User: The target is the HigA-family addiction module antidote protein from Acidaminococcus: MSNTIVYEDGTAFHPGSYLEDLLDDWQMTPAQFAHKLGKPLETVDQLLAGEIPVDLELASKLEEATEISAAAWLNLQFMFDEKVEAHKK

The starting binder is a nanobody: EVQLVESGGGLVQPGGSLTLSCAASGFTGGVYIMAWYRQAPGKKRELVAGINIAGYTTYMDSVKGRFTISRDNAKNSVYLQMNSLRAEDTAVYYCARLDFDPGNPLRDYTSWGQGTLVTVSS

Co-folded model of the target and the binder:
């Protein structure tokens, strides 16, 4: 699972890395979270692995499931995308 | 203190277009997102589109391909171009600035405009 990318000058954290920490704190499985989120387990697995982006619809569902704002989830995605873009080439 | 003033709302026919503007003042810098929310009568306020300081954007699915969020740094302004308007787009549209704590990106603070009414008459 690679929801982080390590560069010489810092690390890019996919929003899935923050979700992984939350599930660990809550002692909740990905399957249990998928039910809470209202999405298939495959979607949660992909998010935890950093394989799908958090778009606005997913951010809204994450807010309902985690009580962390949709805006915060979107900002995490923007920060990840910015870091990745800065290290292309 | 951040102040946000929306304009550009009005009455428009289905299939029509409007451009909403949000003039911002009182900036102090930082990491933030500018966003448009909307609230129809009897419904919860919902996030429609957002744009960060680097120009990355996001949209709710129902407006993708029809709405475009943009910013003009020289005018400290954010815009929402709304095309192919539908009756369900009728709402009060709010400009918002979402500031994020540099030490904890899961913590945010929102400044709201007063809203501008968009009515799409069928």
């Amino acid at each position: 699972m690679s929801n982080t990318i390590v560069y010489e000058d810092g690390t890019a954290f996919h929003p899935g890395s923050y979700l992984e920490d939350l599930l660990d704190d809550w002692q909740m499985t990905p399957a249990q979270f998928a039910h809470k989120l209202g999405k298939p387990l495959e979607t949660v697995d992909q998010l935890l692995a950093g394989e799908i982006p958090v778009d606005l619809e997913l951010a809204s569902k994450l807010e309902e499931a985690t009580e962390i704002s949709a805006a915060a989830w979107l900002n995490l995605q923007f920060m990840f995308d910015e870091k990745v873009e800065a290290h292309k080439k | 203190e951040v102040q946000l003033v929306e304009s550009g709302g009005g009455l428009v026919q289905p299939g029509g277009s409007l451009t909403l503007s949000c003039a911002a003042s009182g900036f102090t810098g930082g990491v933030y997102i500018m966003a448009w929310y909307r609230q129809a009568p009897g419904k919860k306020r919902e996030l429609v589109a957002g744009i960060n300081i680097a120009g990355y954007t996001t949209y709710m699915d129902s407006v993708k391909g029809r709405f475009t969020i943009s910013r003009d740094n020289a005018k400290n302004s954010v815009y929402l171009q709304m095309n192919s308007l539908r009756a369900e787009d009728t709402a009060v549209y709010y400009c918002a600035r979402l500031d994020f704590d540099p030490g904890n990106p899961l913590r945010d603070y929102t400044s709201w405009g007063q809203g501008t009414l968009v009515t799409v008459s069928s």

How does it sit on the target?

Reply: It covers a mostly helical patch. Binder Ile33 in CDR1 and Asn52, Tyr56 and Thr58 in CDR2 surround target Phe78. In CDR3, Leu98 and Phe100 meet target Ala71, Pro105 and Leu106 touch target Leu76, and Asp108 hydrogen-bonds to target Ser69. Framework Leu47 and Met60 rest against target Leu56.

Numbering runs sequentially along each chain. Every structure and binding effect described here is a computed prediction, not a measurement.

User: What does the binder substitution p.Asn52Ile do?

Reply: Predicted affinity decreases. Binder Asn52 lies against target Phe78, but with isoleucine no reliable binding arrangement emerges. A branched, nonpolar side chain may fit poorly here. The starting design remains the current lead.

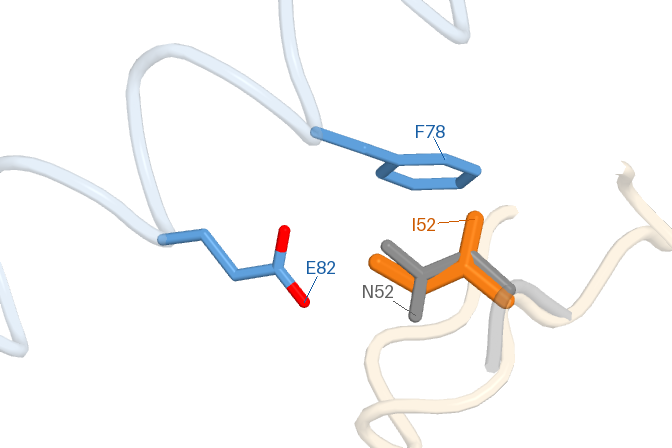
Binder p.Asn52Ile is overlaid on the earlier pose, with the old side chain gray, the new one orange, and target Phe78 and Glu82 blue. Dashes in these pictures mark polar contacts in a single prediction; the text follows the consensus of the predictions, so the two can differ.

User: And p.Asn52Ser + p.Tyr56Arg?

Reply: Predicted affinity is about the same, so neither is kept. Binder Ser52 retains target Phe78 and hydrogen-bonds to Glu82. Like the tyrosine, Arg56 touches target Phe78, Asp81 and Glu82, and it adds a hydrogen bond to the Asp81 backbone and a salt bridge with Glu85. The cost of stripping water from these polar groups may offset the new bonds.

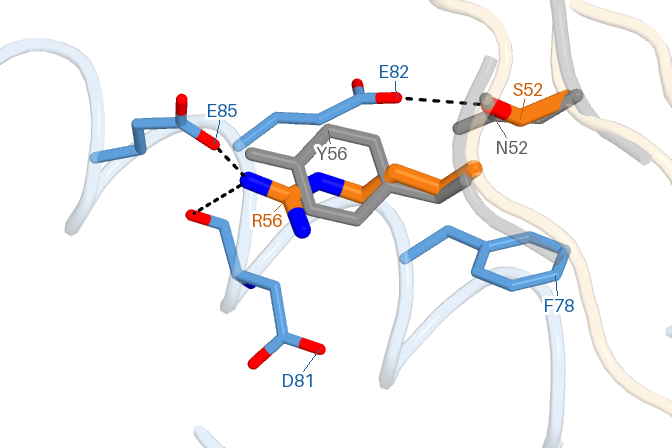
Binder p.Asn52Ser + p.Tyr56Arg appears with target Phe78, Asp81, Glu82 and Glu85.

User: What about p.Thr58Ser?

Reply: Predicted affinity increases, making this the current lead. Binder Thr58 touches target Leu74 and Phe78, while serine, which keeps the hydroxyl but lacks the methyl, touches only Phe78 in this model. The contacts do not explain the gain.

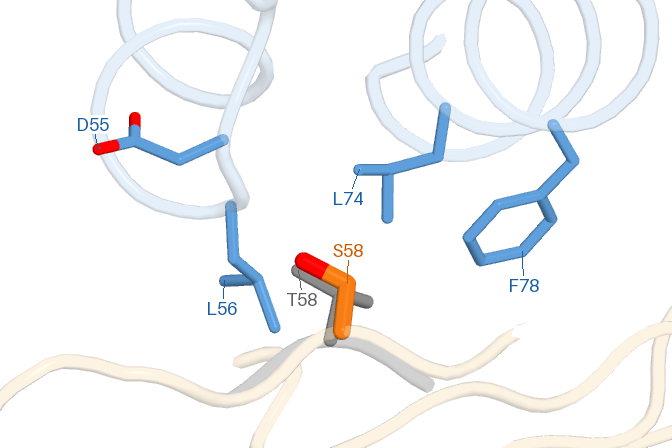
Binder p.Thr58Ser is shown near target Leu56, Leu74 and Phe78.

User: In CDR3, how does p.Phe100Ile fare?

Reply: Predicted affinity decreases sharply, and phenylalanine stays. Its ring covers target Ala71, Ala72 and Asn75, whereas the isoleucine variant cannot be placed with confidence. The small alanines probably leave a shallow surface that suits a flat ring.

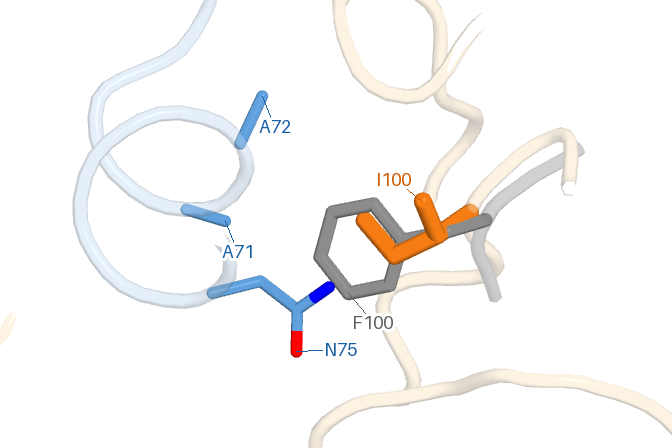
Binder p.Phe100Ile appears beside target Ala71, Ala72 and Asn75.

User: What happens with p.Phe100Tyr + p.Leu106Phe?

Reply: There is a large decrease in predicted affinity, and the pair is dropped. In the current lead, Phe100 covers the target's alanine patch and Leu106 meets target Tyr18, Ile68 and Leu76. The variant has no dependable pose. An added hydroxyl or a bulkier ring could disturb CDR3, but this round cannot separate the two.

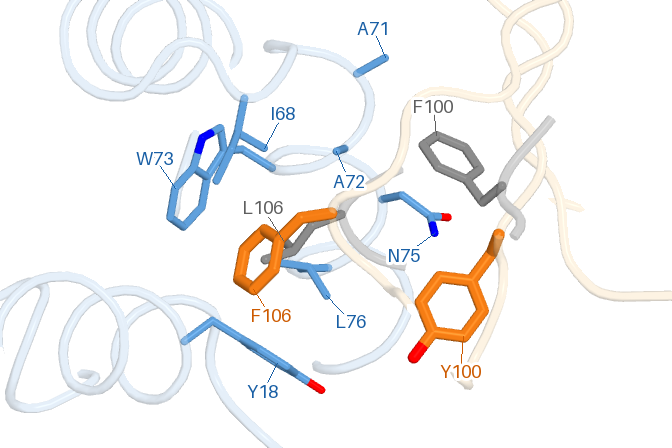
Binder p.Phe100Tyr + p.Leu106Phe is shown with target Tyr18, Ile68, Ala71, Ala72, Asn75 and Leu76.

User: What does p.Asn52Phe give?

Reply: Predicted affinity decreases greatly, so Asn52 stays. Its contact with target Phe78 gives way to an uncertain placement of the binder. Two aromatic rings can stack, but there may be too little room here.

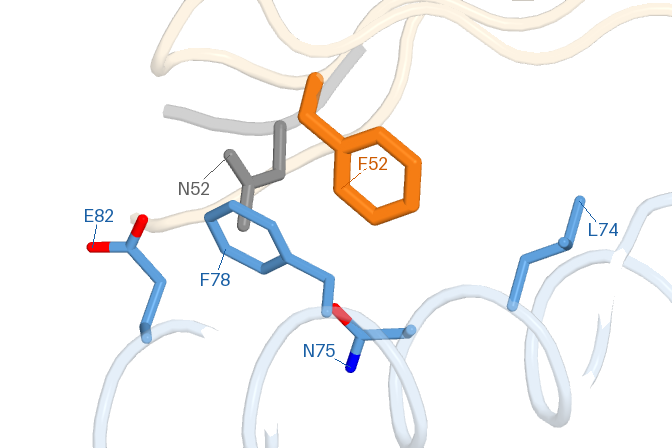
Binder p.Asn52Phe appears with target Leu74, Asn75, Phe78 and Glu82.

User: And p.Tyr56Gly?

Reply: This decreases predicted affinity and is set aside. Binder Tyr56 spans target Phe78, Asp81 and Glu82, while the glycine variant finds no convincing pose. Removing the side chain probably costs that packing and may loosen CDR2.

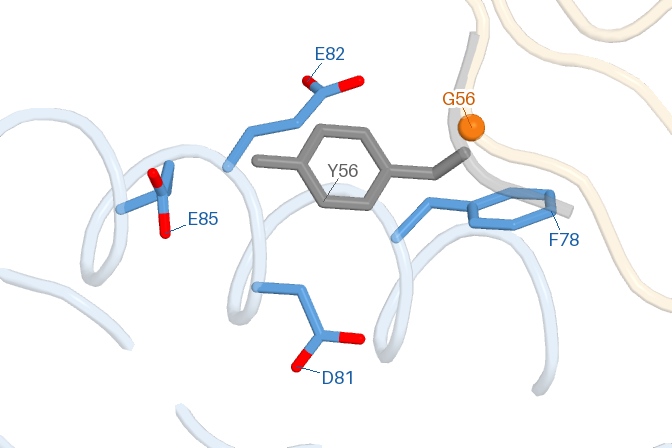
Binder p.Tyr56Gly is shown by target Phe78, Asp81, Glu82 and Glu85.

User: How does p.Asn52Ile behave with binder Ser58 present?

Reply: Predicted affinity decreases steeply, leaving the current lead unchanged. Asparagine again touches target Phe78, and isoleucine again yields no trustworthy arrangement. The smaller residue at binder position 58 does not appear to make room for it.

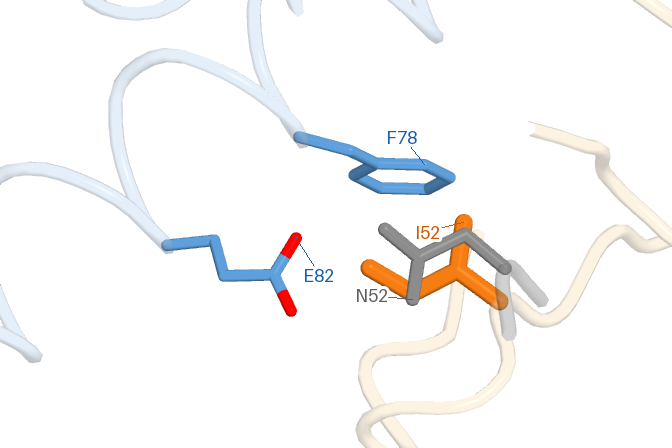
Binder p.Asn52Ile appears near target Phe78 and Glu82.

User: In CDR1, what about p.Val31Asn?

Reply: Predicted affinity increases, and Asn31 is carried forward. Valine only grazes target Asn75, while asparagine brushes both Asn75 and Met79. Elsewhere, binder Leu47 gains contact with target Ala70. A polar amide may suit this edge of the interface, though such light contacts leave the reason uncertain.

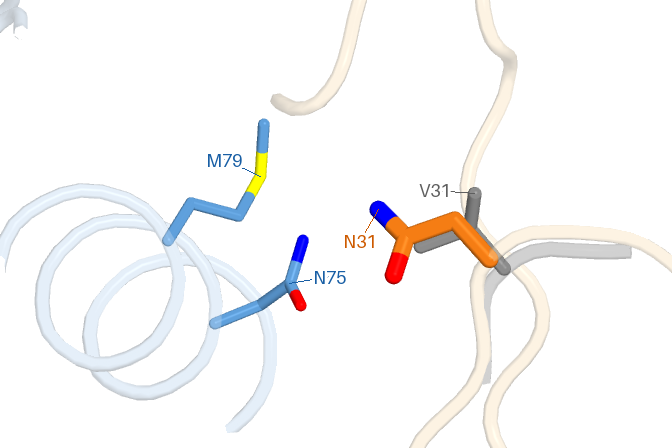
Binder p.Val31Asn is shown with target Asn75 and Met79.

User: And p.Asn31Gly at the same position?

Reply: A large decrease in predicted affinity follows, so Asn31 remains. Its light contacts with target Asn75 and Met79 disappear, and glycine makes no lasting ones. That loss seems too small to account for the result, so added loop flexibility may contribute.

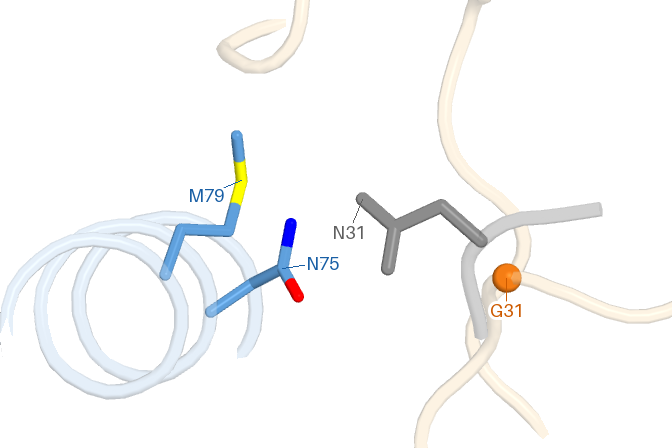
Binder p.Asn31Gly appears beside target Asn75 and Met79.

User: What does p.Thr57Val do?

Reply: Predicted affinity holds roughly steady, and Thr57 is retained. These similarly shaped side chains both just skim target Phe78, suggesting that the hydroxyl matters little at this CDR2 position.

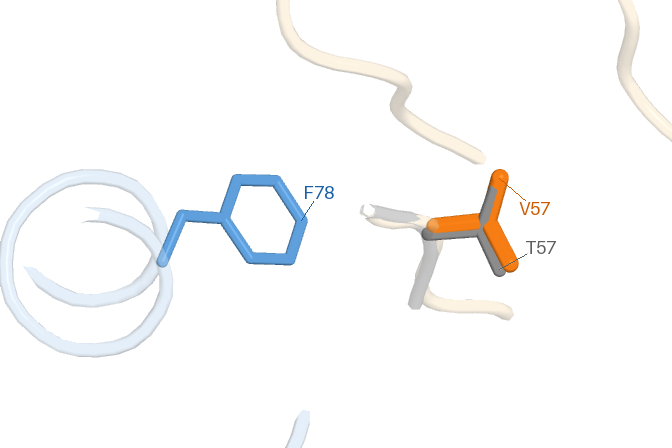
Binder p.Thr57Val is shown near target Phe78.

User: How about p.Ser58Trp + p.Leu106Glu?

Reply: Together they greatly decrease predicted affinity, and neither is kept. In the current lead, Ser58 hydrogen-bonds to the backbone of target Leu56 and touches Leu74 and Phe78. Tryptophan instead meets target Leu74 and Asn75. Binder Leu106 lies against target Tyr18, Ile68 and Leu76, but glutamate finds no stable partner.

The binder also shifts. Its Ile33 trades target Phe78 for Ala71, its Phe100 gains target Leu76, and its Tyr56 loses target Asp81 and Glu82. Bulk at position 58, charge beside a hydrophobic patch, or both could be responsible.

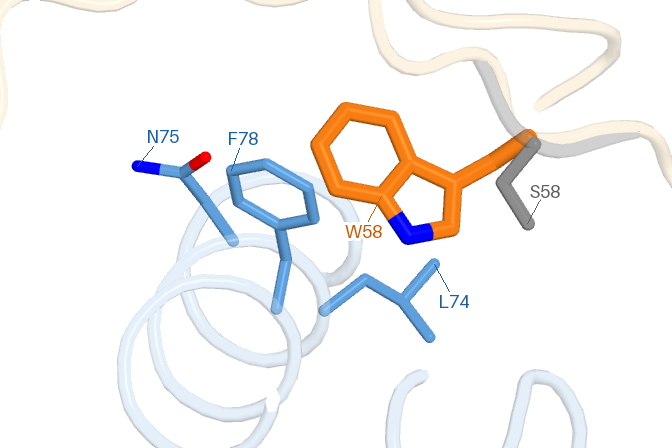
Binder p.Ser58Trp appears with target Leu74, Asn75 and Phe78, with the old binder overlaid on the new pose.

User: What comes of p.Ile33Leu?

Reply: It increases predicted affinity and joins the current lead. Isoleucine contacts target Asn75 and Phe78, whereas leucine contacts Ala71 and Phe78. The two are equal in size, so moving the branch farther from the backbone probably improves the fit along the target helix.

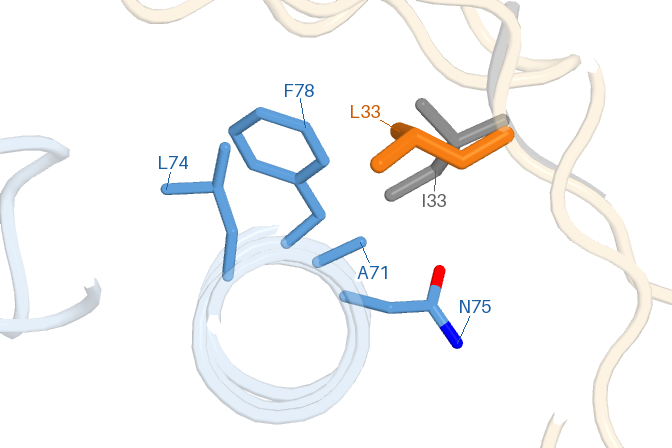
Binder p.Ile33Leu is shown with target Ala71, Leu74, Asn75 and Phe78.

User: And p.Asn52Ser + p.Leu98Val?

Reply: Predicted affinity increases, and both are carried forward. Binder position 52 still touches target Phe78, and position 98 still touches target Ala71. Smaller side chains may let the surfaces settle together, but the contacts show no clear cause, and neither substitution can be credited alone.

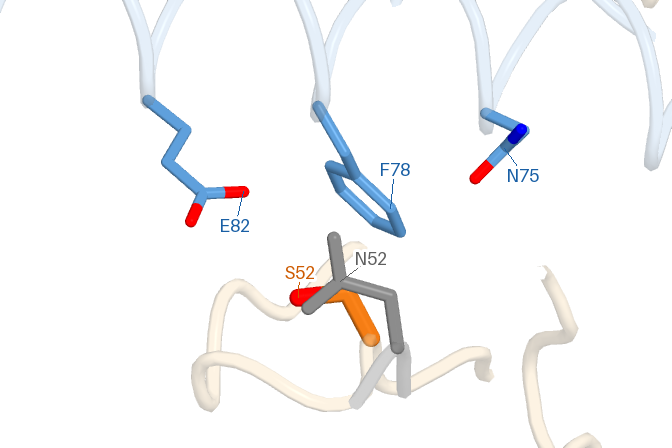
Binder p.Asn52Ser appears near target Asn75, Phe78 and Glu82.

User: What about p.Ser52Met?

Reply: Predicted affinity decreases sharply, so Ser52 stays. Methionine also touches target Phe78, but its neighbors lose ground. Binder Leu33 loses target Asn75, which it reaches in the current lead, binder Tyr56 loses target Asp81, and binder Ser58 packs against target Leu56 instead of Phe78. The long side chain seems to crowd the site, consistent with the isoleucine and phenylalanine results.

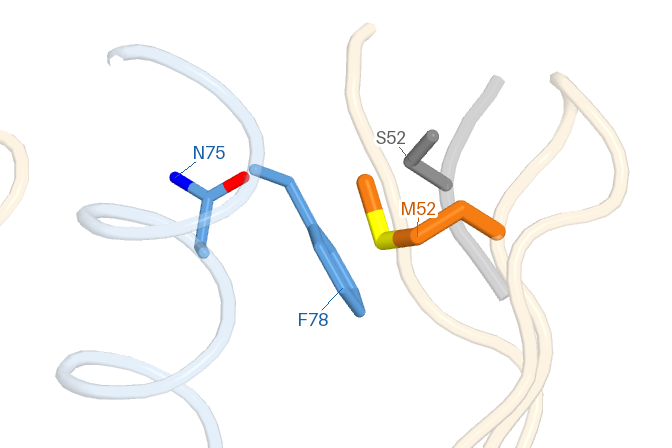
Binder p.Ser52Met is shown beside target Asn75 and Phe78.

User: How does p.Gly50Pro fare?

Reply: An increase in predicted affinity makes this the current lead. Glycine, at the start of CDR2, scarcely reaches target Phe78, while proline presses against both Leu74 and Phe78. Its compact ring probably fills a hydrophobic gap and may also stiffen the backbone.

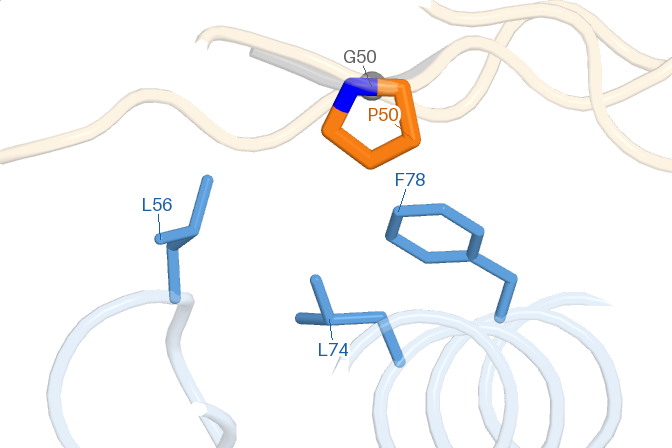
Binder p.Gly50Pro appears with target Leu56, Leu74 and Phe78.

User: What does p.Leu106Phe do alone?

Reply: Predicted affinity is essentially unchanged, and Leu106 stays. Leucine now contacts target Tyr18, Leu22 and Ile68. Phenylalanine keeps those and adds target Trp73 and Leu76, while binder Ala54 gains target Glu82, all without clear benefit. This tolerance points toward Tyr100 as the problem in the earlier pair, although the surrounding sequence has since changed.

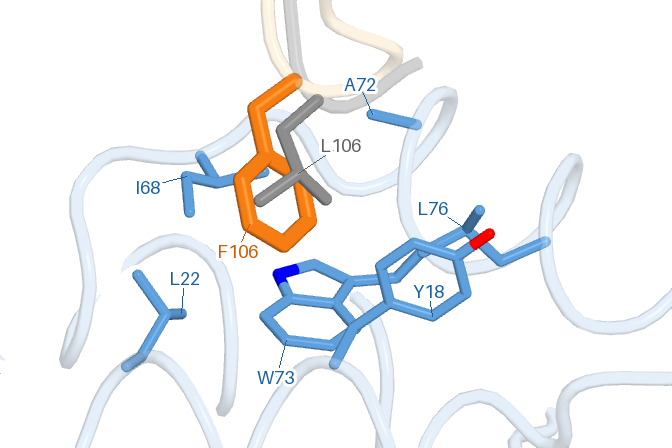
Binder p.Leu106Phe is shown among target Tyr18, Leu22, Ile68, Trp73 and Leu76.

User: And p.Pro105Ala?

Reply: There is little change in predicted affinity, so Pro105 remains. Proline rests on target Tyr18 and Leu76, while alanine only brushes Ala72 and Leu76. The proline's packing appears to contribute little.

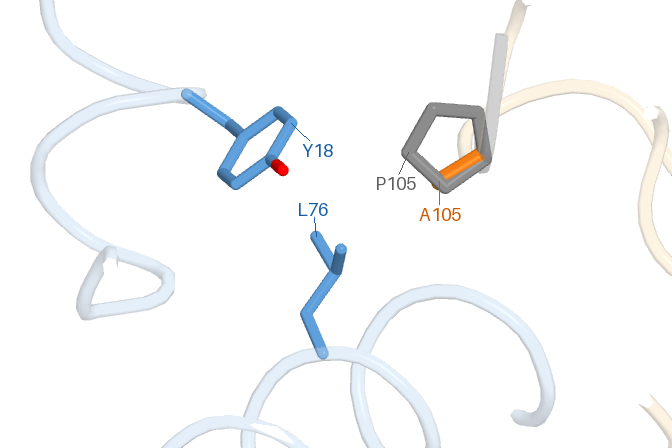
Binder p.Pro105Ala appears near target Tyr18 and Leu76.

User: Which design is best overall?

Reply: It is the one carrying p.Val31Asn + p.Ile33Leu + p.Gly50Pro + p.Asn52Ser + p.Thr58Ser + p.Leu98Val: EVQLVESGGGLVQPGGSLTLSCAASGFTGGNYLMAWYRQAPGKKRELVAPISIAGYTSYMDSVKGRFTISRDNAKNSVYLQMNSLRAEDTAVYYCARVDFDPGNPLRDYTSWGQGTLVTVSS

Predicted affinity increases greatly over the start, and the interface is modelled with confidence.

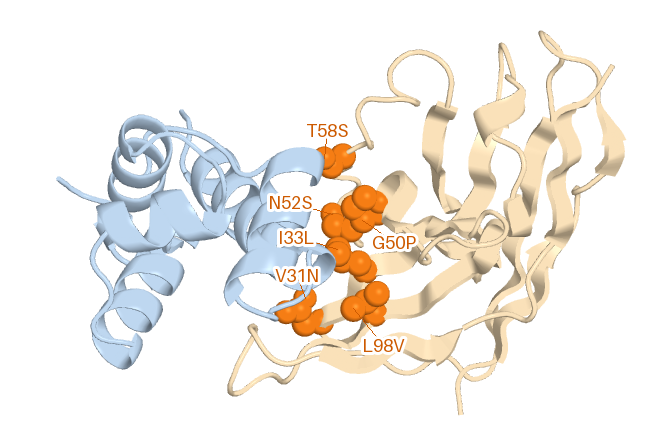
The whole complex shows the target in pale blue and the binder in pale orange, with side chains that differ from the start as orange spheres.

User: What does this target want from a binder?

Reply: The predictions favor close packing around target Phe78, with binder leucine at 33, proline at 50, small polar serines at 52 and 58, and a large side chain such as tyrosine at 56. At the edge, they favor asparagine at binder position 31.

In CDR3, they favor Phe100 over target Ala71 and Ala72, and a hydrophobic leucine or phenylalanine at 106 against target Tyr18, Leu22 and Ile68. Binder Val98 is supported only as part of a pair. Binder Leu47 and Met60 cover target Leu56, and binder Asp108 hydrogen-bonds to target Ser69, though no round tests those three.

The binder changes to avoid, by these predictions, are larger hydrophobic residues at 52, glycine at 31 or 56, and isoleucine at 100. Tryptophan at 58, tyrosine at 100 and glutamate at 106 are also suspect, but only on the evidence of paired substitutions.